# Fitting a minibinder to a strand edge and a charged helix

An exposed β-strand edge offers backbone hydrogen bonds, but a partner must also suit the side chains around it. On this HTH asnC-type domain-containing protein from unclassified Candidatus Bathyarchaeota, that means accommodating oily leucines alongside positively charged arginines and lysines. All structures and binding outcomes here come from computation, not measurement.

Target sequence: MLDDISAKVLDEYLRDSRQSIREVARKVGVSSGTVASRLKEMEEEGIIRRYSAILDYEKLGFELTAITEITVSDGKMLEVGEAIAKLSQATGVYNITGDSDLMIVGKFRTRKELSDFTKKTLTFPHVLRTKTHLVLNTLKEDFGVIP

Starting minibinder: GKNLTLKLVFEDDVRKNTFIFTMDVFDGDKQVGRLDIDGFRPFDRDAIQAFYEKFKDHPTILRDFKDFLLVAAEFRKDVPDAKDFERFIAQFLQ

Folding the sequences together gives this model.
């Protein structure tokens, strides 16, 4: 589906999407018109969903990261997961295979926020068990995969 | 070289009415230390003290031990011995 030129343009944008069209064209070896056309196509097709900043949450005062596994009864894991996804502290919510049904990545400013989040998830119907791993170090947190 | 790594886990099971805070210390694949703090039932003073004495000369482990105690204290705010726990752990938070 994605040709070589579009893949190279996307790779440059994954590195830095604030680059000008001309700079990306120079690096990829095509015209600016070609780069602009390919970006427009990828946006219209939804390959590029949106542009945003990637933040250093620790410097913003989110000193705690936790990974929480949740076990859910009665096959209600998607309903529970969708409810948890509405909580602002949850930066990732996954329905997973294995012994647990959901895996949540959360960012917290205080120990109280972590505690309140955990206690709140335990109040959701069909939640049987939570298991929280406190993240000691974030070694990499990048959701980009080079096509 | 040998390096010590940590695993911090907080597990709440509604069906068993249990809540346990666990700090595991590993040297490679070998567990060399473990501290469990009960989230509902009385805490074990000797276990906490022994863990501190074993690892007090390891700055990274000691830092994470302090954070572990503070997280446990926050979760245990509403249990009967909450103030006793806070007073006891204060000696380690220097």
């Amino acid at each position: 589906m994605l040709d070589d030129i579009s893949a190279k343009v996307l790779d440059e944008y994954l590195r830095d999407s604030r680059q000008s069209i001309r700079e990306v064209a120079r690096k990829v070896g095509v015209s600016s018109g070609t780069v602009a056309s390919r970006l427009k196509e990828m946006e219209e097709e939804g390959i590029i969903r949106r542009y945003s900043a990637i933040l250093d949450y620790e410097k913003l005062g989110f000193e705690l990261t936790a990974i929480t596994e949740i076990t859910v009864s009665d096959g209600k894991m998607l309903e529970v997961g969708e409810a948890i996804a509405k909580l602002s502290q949850a930066t990732g919510v996954y329905n997973i295979t294995g012994d647990s049904d959901l895996m949540i990545v959360g960012k917290f400013r205080t120990r109280k926020e972590l505690s309140d989040f955990t206690k709140k998830t335990l109040t959701f119907p069909h939640v049987l068990r939570t298991k929280t791993h406190l993240v000691l170090n974030t070694l990499k947190e990048d959701f980009g995969v080079i096509p | 070289g040998k390096n010590l790594t940590l695993k911090l886990v907080f597990e709440d099971d509604v069906r068993k009415n249990t809540f346990i805070f666990t700090m595991d210390v590993f040297d490679g694949d070998k567990q060399v230390g473990r501290l469990d703090i009960d989230g509902f039932r009385p805490f074990d003073r000797d276990a906490i003290q022994a863990f501190y004495e074993k690892f007090k000369d390891h700055p990274t482990i000691l830092r994470d031990f302090k954070d572990f105690l503070l997280v446990a204290a926050e979760f245990r705010k509403d249990v009967p011995d909450a103030k006793d726990f806070e007073r006891f752990i204060a000696q380690f938070l220097q």

The binder's first strand pairs with target residues 128 to 134, while its second helix lies against the target helix bearing R111 and K112. The binder has 94 residues, so any higher number belongs to the target. Each mutant is made from, and compared with, the working design, meaning the best so far.

## E to Q at position 74

Binder E74, in the second helix, rests against target R111 and K112. Against the working design, the glutamine mutant loses on predicted affinity. It has no reliably modelled pose, perhaps because neutralizing the glutamate removes an attraction to those positive residues.

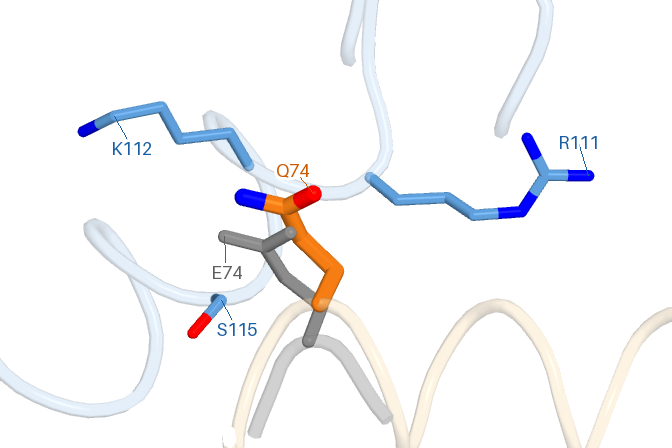
E to Q at position 74, with the old side chain gray, the new one orange, and target R111, K112 and S115 blue. Only one of the repeated predictions is pictured each time, with dashes for its possible hydrogen bonds; some don't hold up in repeat predictions, and the text doesn't count them.

## D to L at position 67

Binder D67, in the same helix, forms a salt bridge with target R111. The mutant is predicted to be strongly affinity-enhancing and becomes the working design. L67 and binder V71 now touch target L134, and binder D78 gains a salt bridge to K119. Nonpolar packing seems worth more here than the original charge pair.

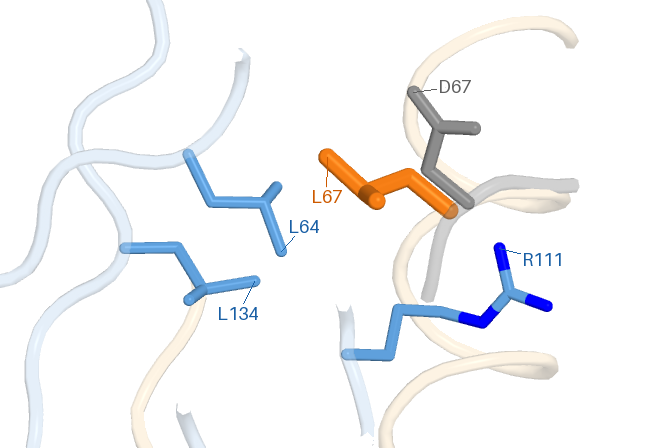
D to L at position 67, with target L64, R111 and L134.

## E to R at position 74

This mutation reverses the charge beside target R111 and K112. Predicted affinity is greatly diminished versus the working design. No dependable pose emerges, plausibly because arginine repels its positive neighbours.

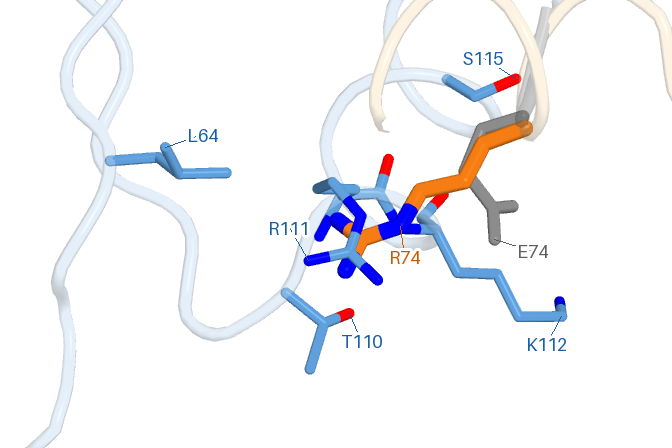
E to R at position 74, laid onto the earlier pose near target R111, K112 and S115.

## F to P at position 10 and D to L at position 12

In the first strand, binder F10 and D12 make backbone hydrogen bonds to target T132 and T130 and touch L134 and L122, respectively. The mutant loses heavily on predicted affinity, and its placement is uncertain. Proline lacks the amide hydrogen used in strand pairing, although either mutation could be responsible.

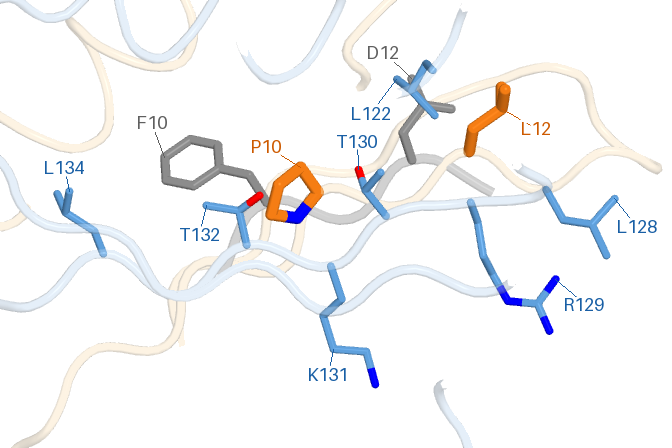
F to P at position 10 and D to L at position 12, with target L122, T130, T132 and L134.

## R to Y at position 15 and L to M at position 67

Binder R15, in a loop, contacts target L128, while L67 contacts L134. The pair is computed to be affinity-lowering. Y15 only grazes L128, and M67 merely brushes target L64 and L136. Looser packing at either position could explain the loss.

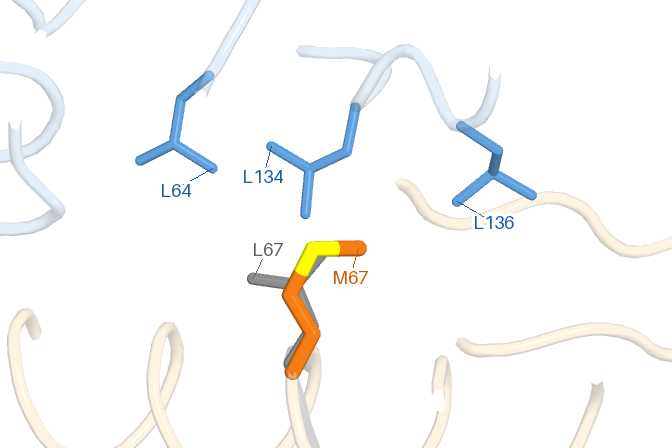
L to M at position 67, with target L64, L134 and L136.

## E to Q at position 74, alongside L67

Binder E74 still lies against target R111 and K112. Predicted affinity is roughly retained with glutamine this time, and the working design keeps E74. Q74 touches the same residues, suggesting that the interface with L67 can tolerate losing this charge. A mutation's effect can depend on its background.

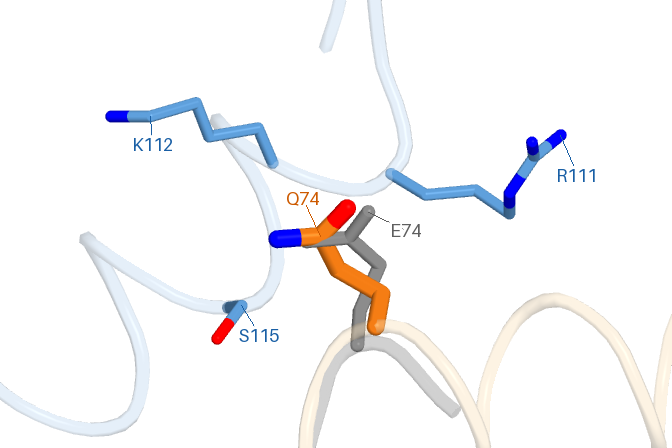
E to Q at position 74, with target R111, K112 and S115.

## E to Y at position 11 and E to W at position 74

Binder E11, in the first strand, forms a salt bridge with target R129 and touches K131, while E74 meets R111 and K112. Against the working design, this mutant loses badly on modelled affinity. It has no trustworthy pose. Bulky, uncharged rings probably suit these positive surroundings poorly, but their effects cannot be separated.

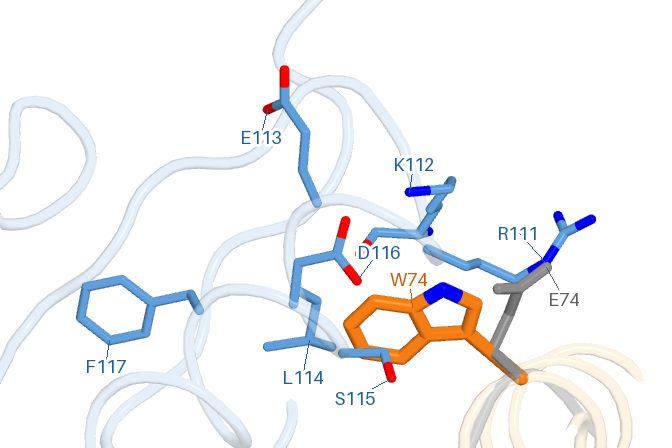
E to W at position 74, superimposed on the earlier pose beside target R111, K112 and S115.

## L to H at position 8 and V to G at position 71

Binder L8, in the first strand, hydrogen-bonds to the target backbone at L134 and nestles against L134 and L136. Helical V71 touches R111 and L134. The pair is predicted to be severely affinity-lowering, and the binder cannot be placed confidently. Polar histidine and side-chain-free glycine may both weaken the packing around L134.

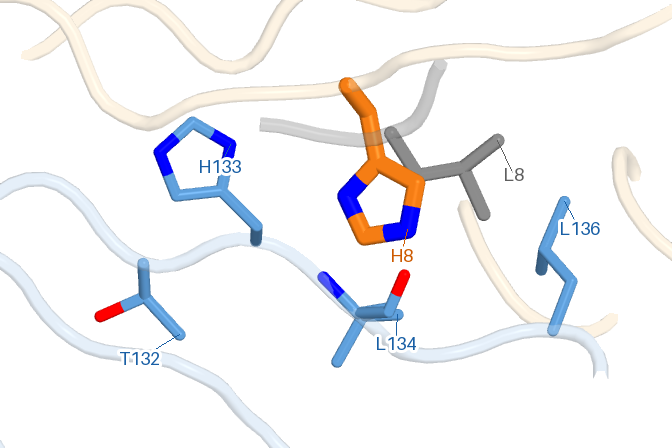
L to H at position 8, laid onto the earlier pose with target L134 and L136.

## L to F at position 6

Binder L6, early in the first strand, touches target L136. Computed affinity is diminished with phenylalanine. F6 still reaches L136, but binder L67 leaves L134 and D78 loses its salt bridge, while F10 and F75 gain contacts. The larger ring may shift how the binder sits.

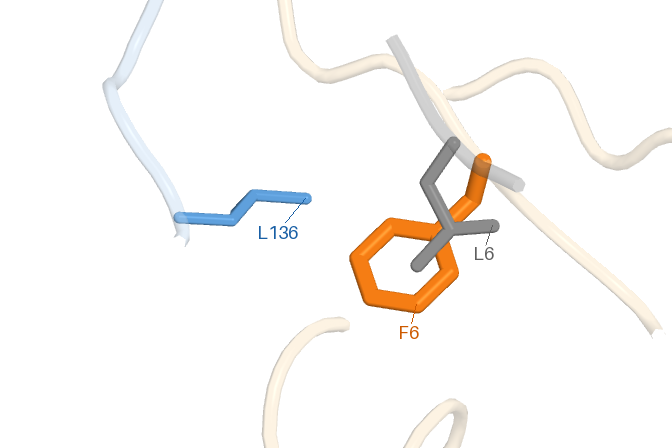
L to F at position 6, with target L136.

## L to V at position 8 and R to P at position 15

Binder L8 lies against target L134 and L136, and R15 against L128. The mutant ties on predicted affinity and is not carried forward. Both new residues preserve those contacts, though binder F10 and V71 lose L134. Valine's similarity to leucine, and proline's location outside the strand, may explain the tolerance.

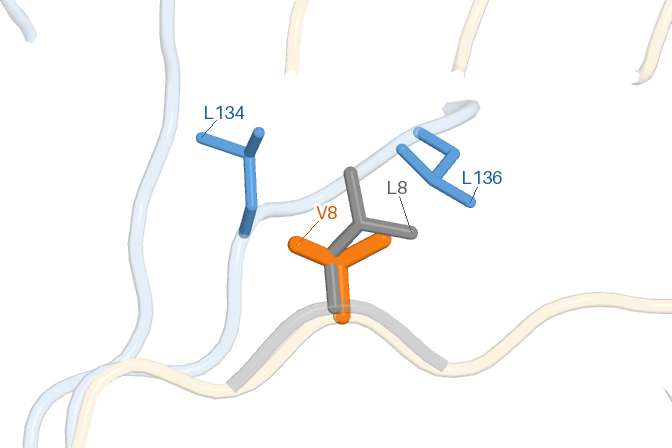
L to V at position 8, with target L134 and L136.

## L to R at position 8 and F to R at position 75

Binder L8 meets target L134 and L136, while helical F75 rests on S115 and T118. The mutant is modelled as sharply affinity-lowering, with no reliable pose. Trading nonpolar packing for positive charge near an already positive surface is a likely cause.

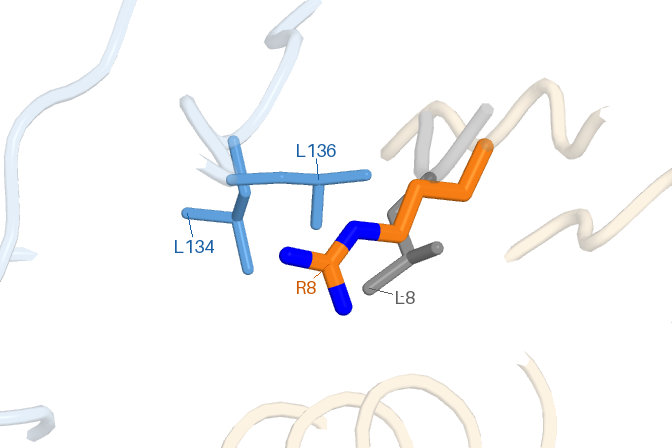
L to R at position 8, with target L134 and L136.

## E to R at position 11

Binder E11 pairs its charge with target R129 and touches K131. Predicted affinity is diminished versus the working design. R11 loses the salt bridge and lies against the similarly charged K131, so repulsion probably contributes.

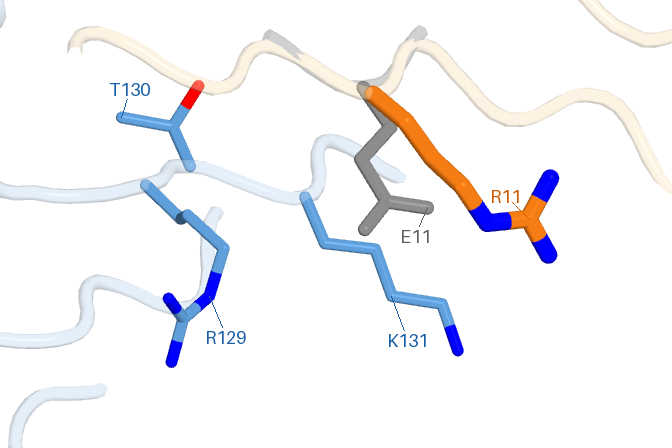
E to R at position 11, with target R129, T130 and K131.

## L to V at position 6 and F to I at position 10

Binder L6 contacts target L136, while F10 touches L134 and bonds to the backbone of T132. The mutant wins on predicted affinity, and both mutations enter the working design. V6 keeps L136, I10 keeps the backbone bond but gives up L134, and binder F75 gains L114. Both new residues are β-branched, a shape that favors strands and may steady this one, though neither can be credited alone.

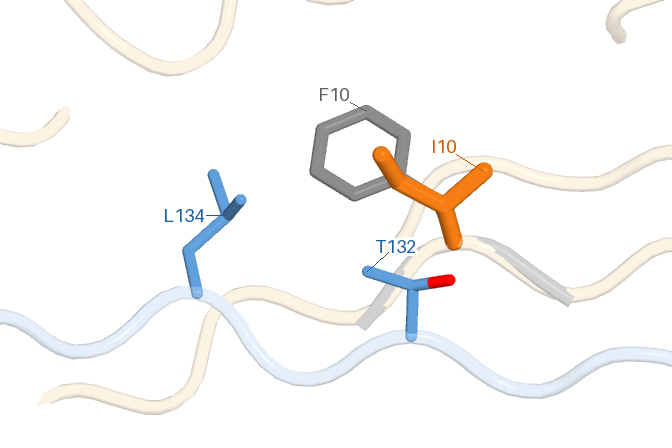
F to I at position 10, with target T132 and L134.

## L to W at position 8

Binder L8 sits against target L134 and L136. Tryptophan is predicted to be strongly affinity-lowering. W8 still touches both leucines, but its backbone hydrogen bond disappears, binder V6 and D64 lose L136, and V71 loses L134. The large ring appears to wedge the partners apart.

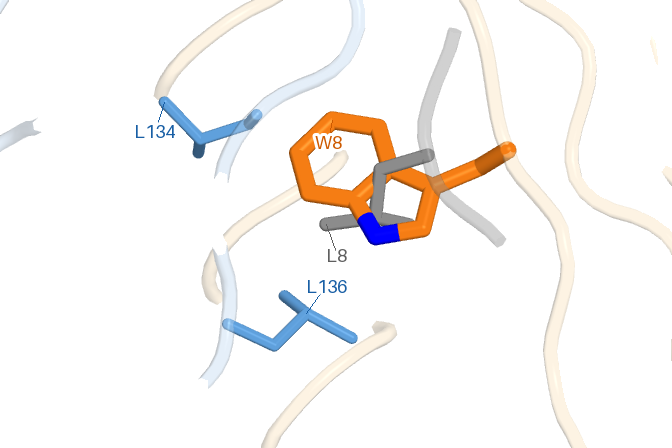
L to W at position 8, with target L134 and L136.

## E to L at position 74

Binder E74 again starts beside target R111 and K112. Modelled affinity is greatly diminished with leucine. L74 touches the same residues, which points to chemistry: unlike glutamate or glutamine, it offers these charged groups no polar partner.

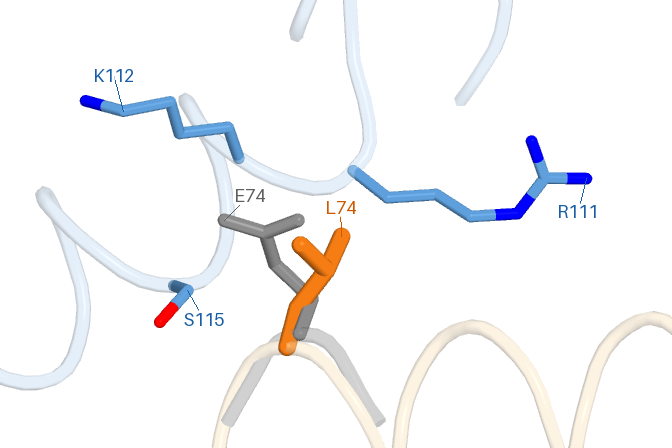
E to L at position 74, with target R111, K112 and S115.

## F to R at position 19

Binder F19, in the second strand, has no consistent target contact. The mutant wins on computed affinity and becomes the working design. R19 sits near the positive target K119, and binder E11 loses its salt bridge. Meanwhile, L67 reaches target L64 and F75 gains a backbone hydrogen bond to K119. These mixed changes do not clearly explain the gain.

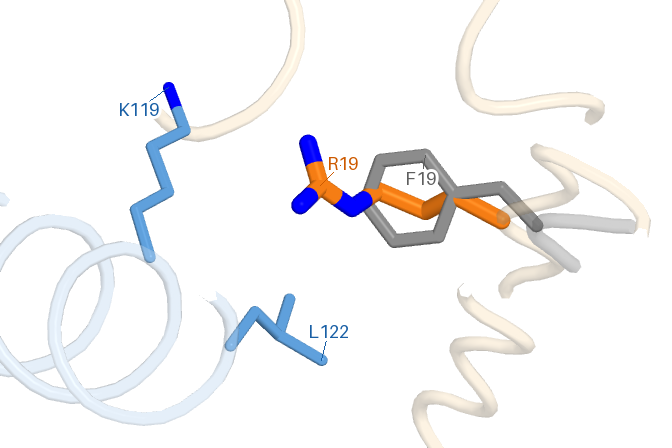
F to R at position 19, with target K119 and L122.

## I to Y at position 10

Binder I10 now touches target T132 as well as bonding to its backbone. Tyrosine is predicted to be affinity-lowering. Y10 keeps the bond but leans on L134 instead, and binder F75 loses L114, although E11 regains its salt bridge. A compact branched residue may fit here better than a ring.

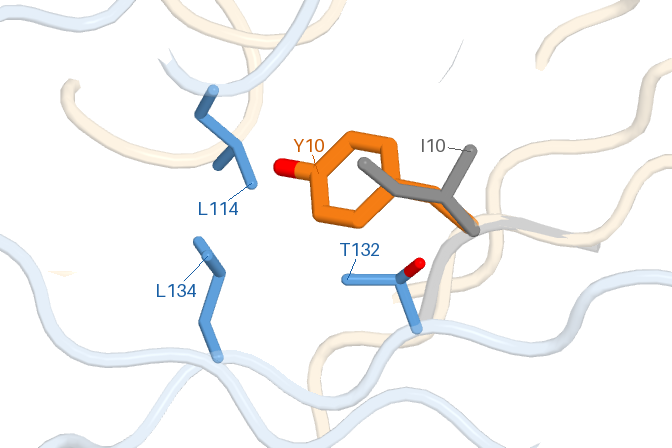
I to Y at position 10, with target L114, T132 and L134.

## L to N at position 8 and L to K at position 70

Binder L8 covers target L134 and L136, and helical L70 lies along R111. Predicted affinity is far below that of the working design. N8 loses the backbone bond and only skims the target, while K70 puts positive charge against R111. Lost packing and repulsion may both contribute.

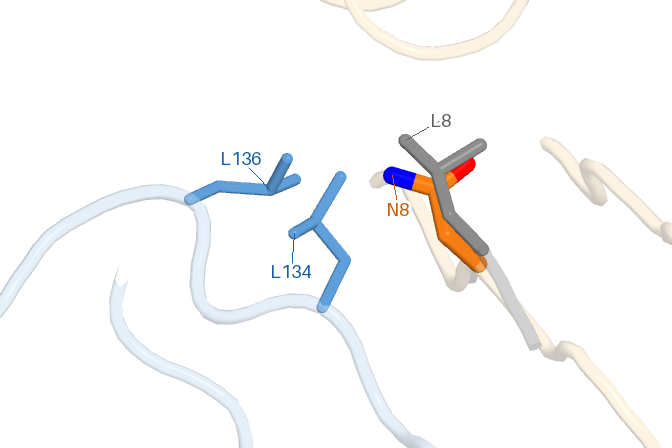
L to N at position 8, with target L134 and L136.

## What this target wants from a binder

The best design overall carries L to V at position 6, F to I at position 10, F to R at position 19 and D to L at position 67. Its interface is confidently modelled, and its predicted affinity is far better than the starting design's.

Final sequence: GKNLTVKLVIEDDVRKNTRIFTMDVFDGDKQVGRLDIDGFRPFDRDAIQAFYEKFKDHPTILRDFKLFLLVAAEFRKDVPDAKDFERFIAQFLQ

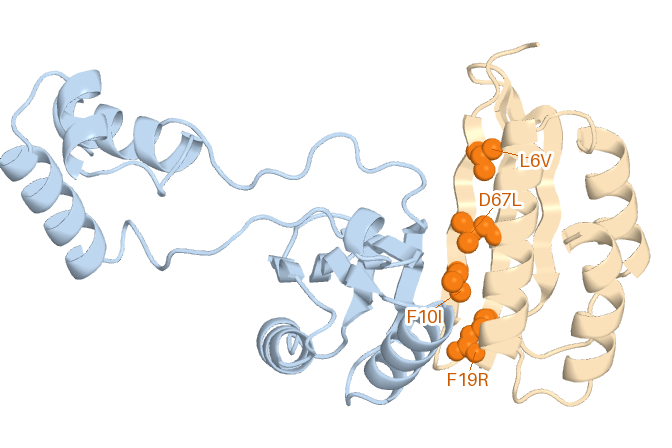
The final complex, with the target pale blue, the binder pale orange and side chains that differ from the start as orange spheres.

The predictions favor backbone pairing from binder positions 8, 10, 12 and 14 to target L134, T132, T130 and L128. Modest aliphatic side chains suit the first part of this strand: valine at 6 together with isoleucine at 10, and leucine or possibly valine at 8. Glutamate is preferred to arginine at 11.

On the binder helix, they favor leucine at 67 and glutamate at 74, where glutamine is tolerated once L67 is present. Nonpolar L70, V71 and F75 appear worth keeping, though each is changed only alongside position 8. Arginine at 19 is favored for unclear reasons.

The predictions argue against aromatic bulk at 6, 8 and 10, and against leucine or arginine at 74. With less certainty, because the evidence comes from paired mutations, they also disfavor polar residues at 8, proline within the pairing strand, and lysine at 70 facing target R111.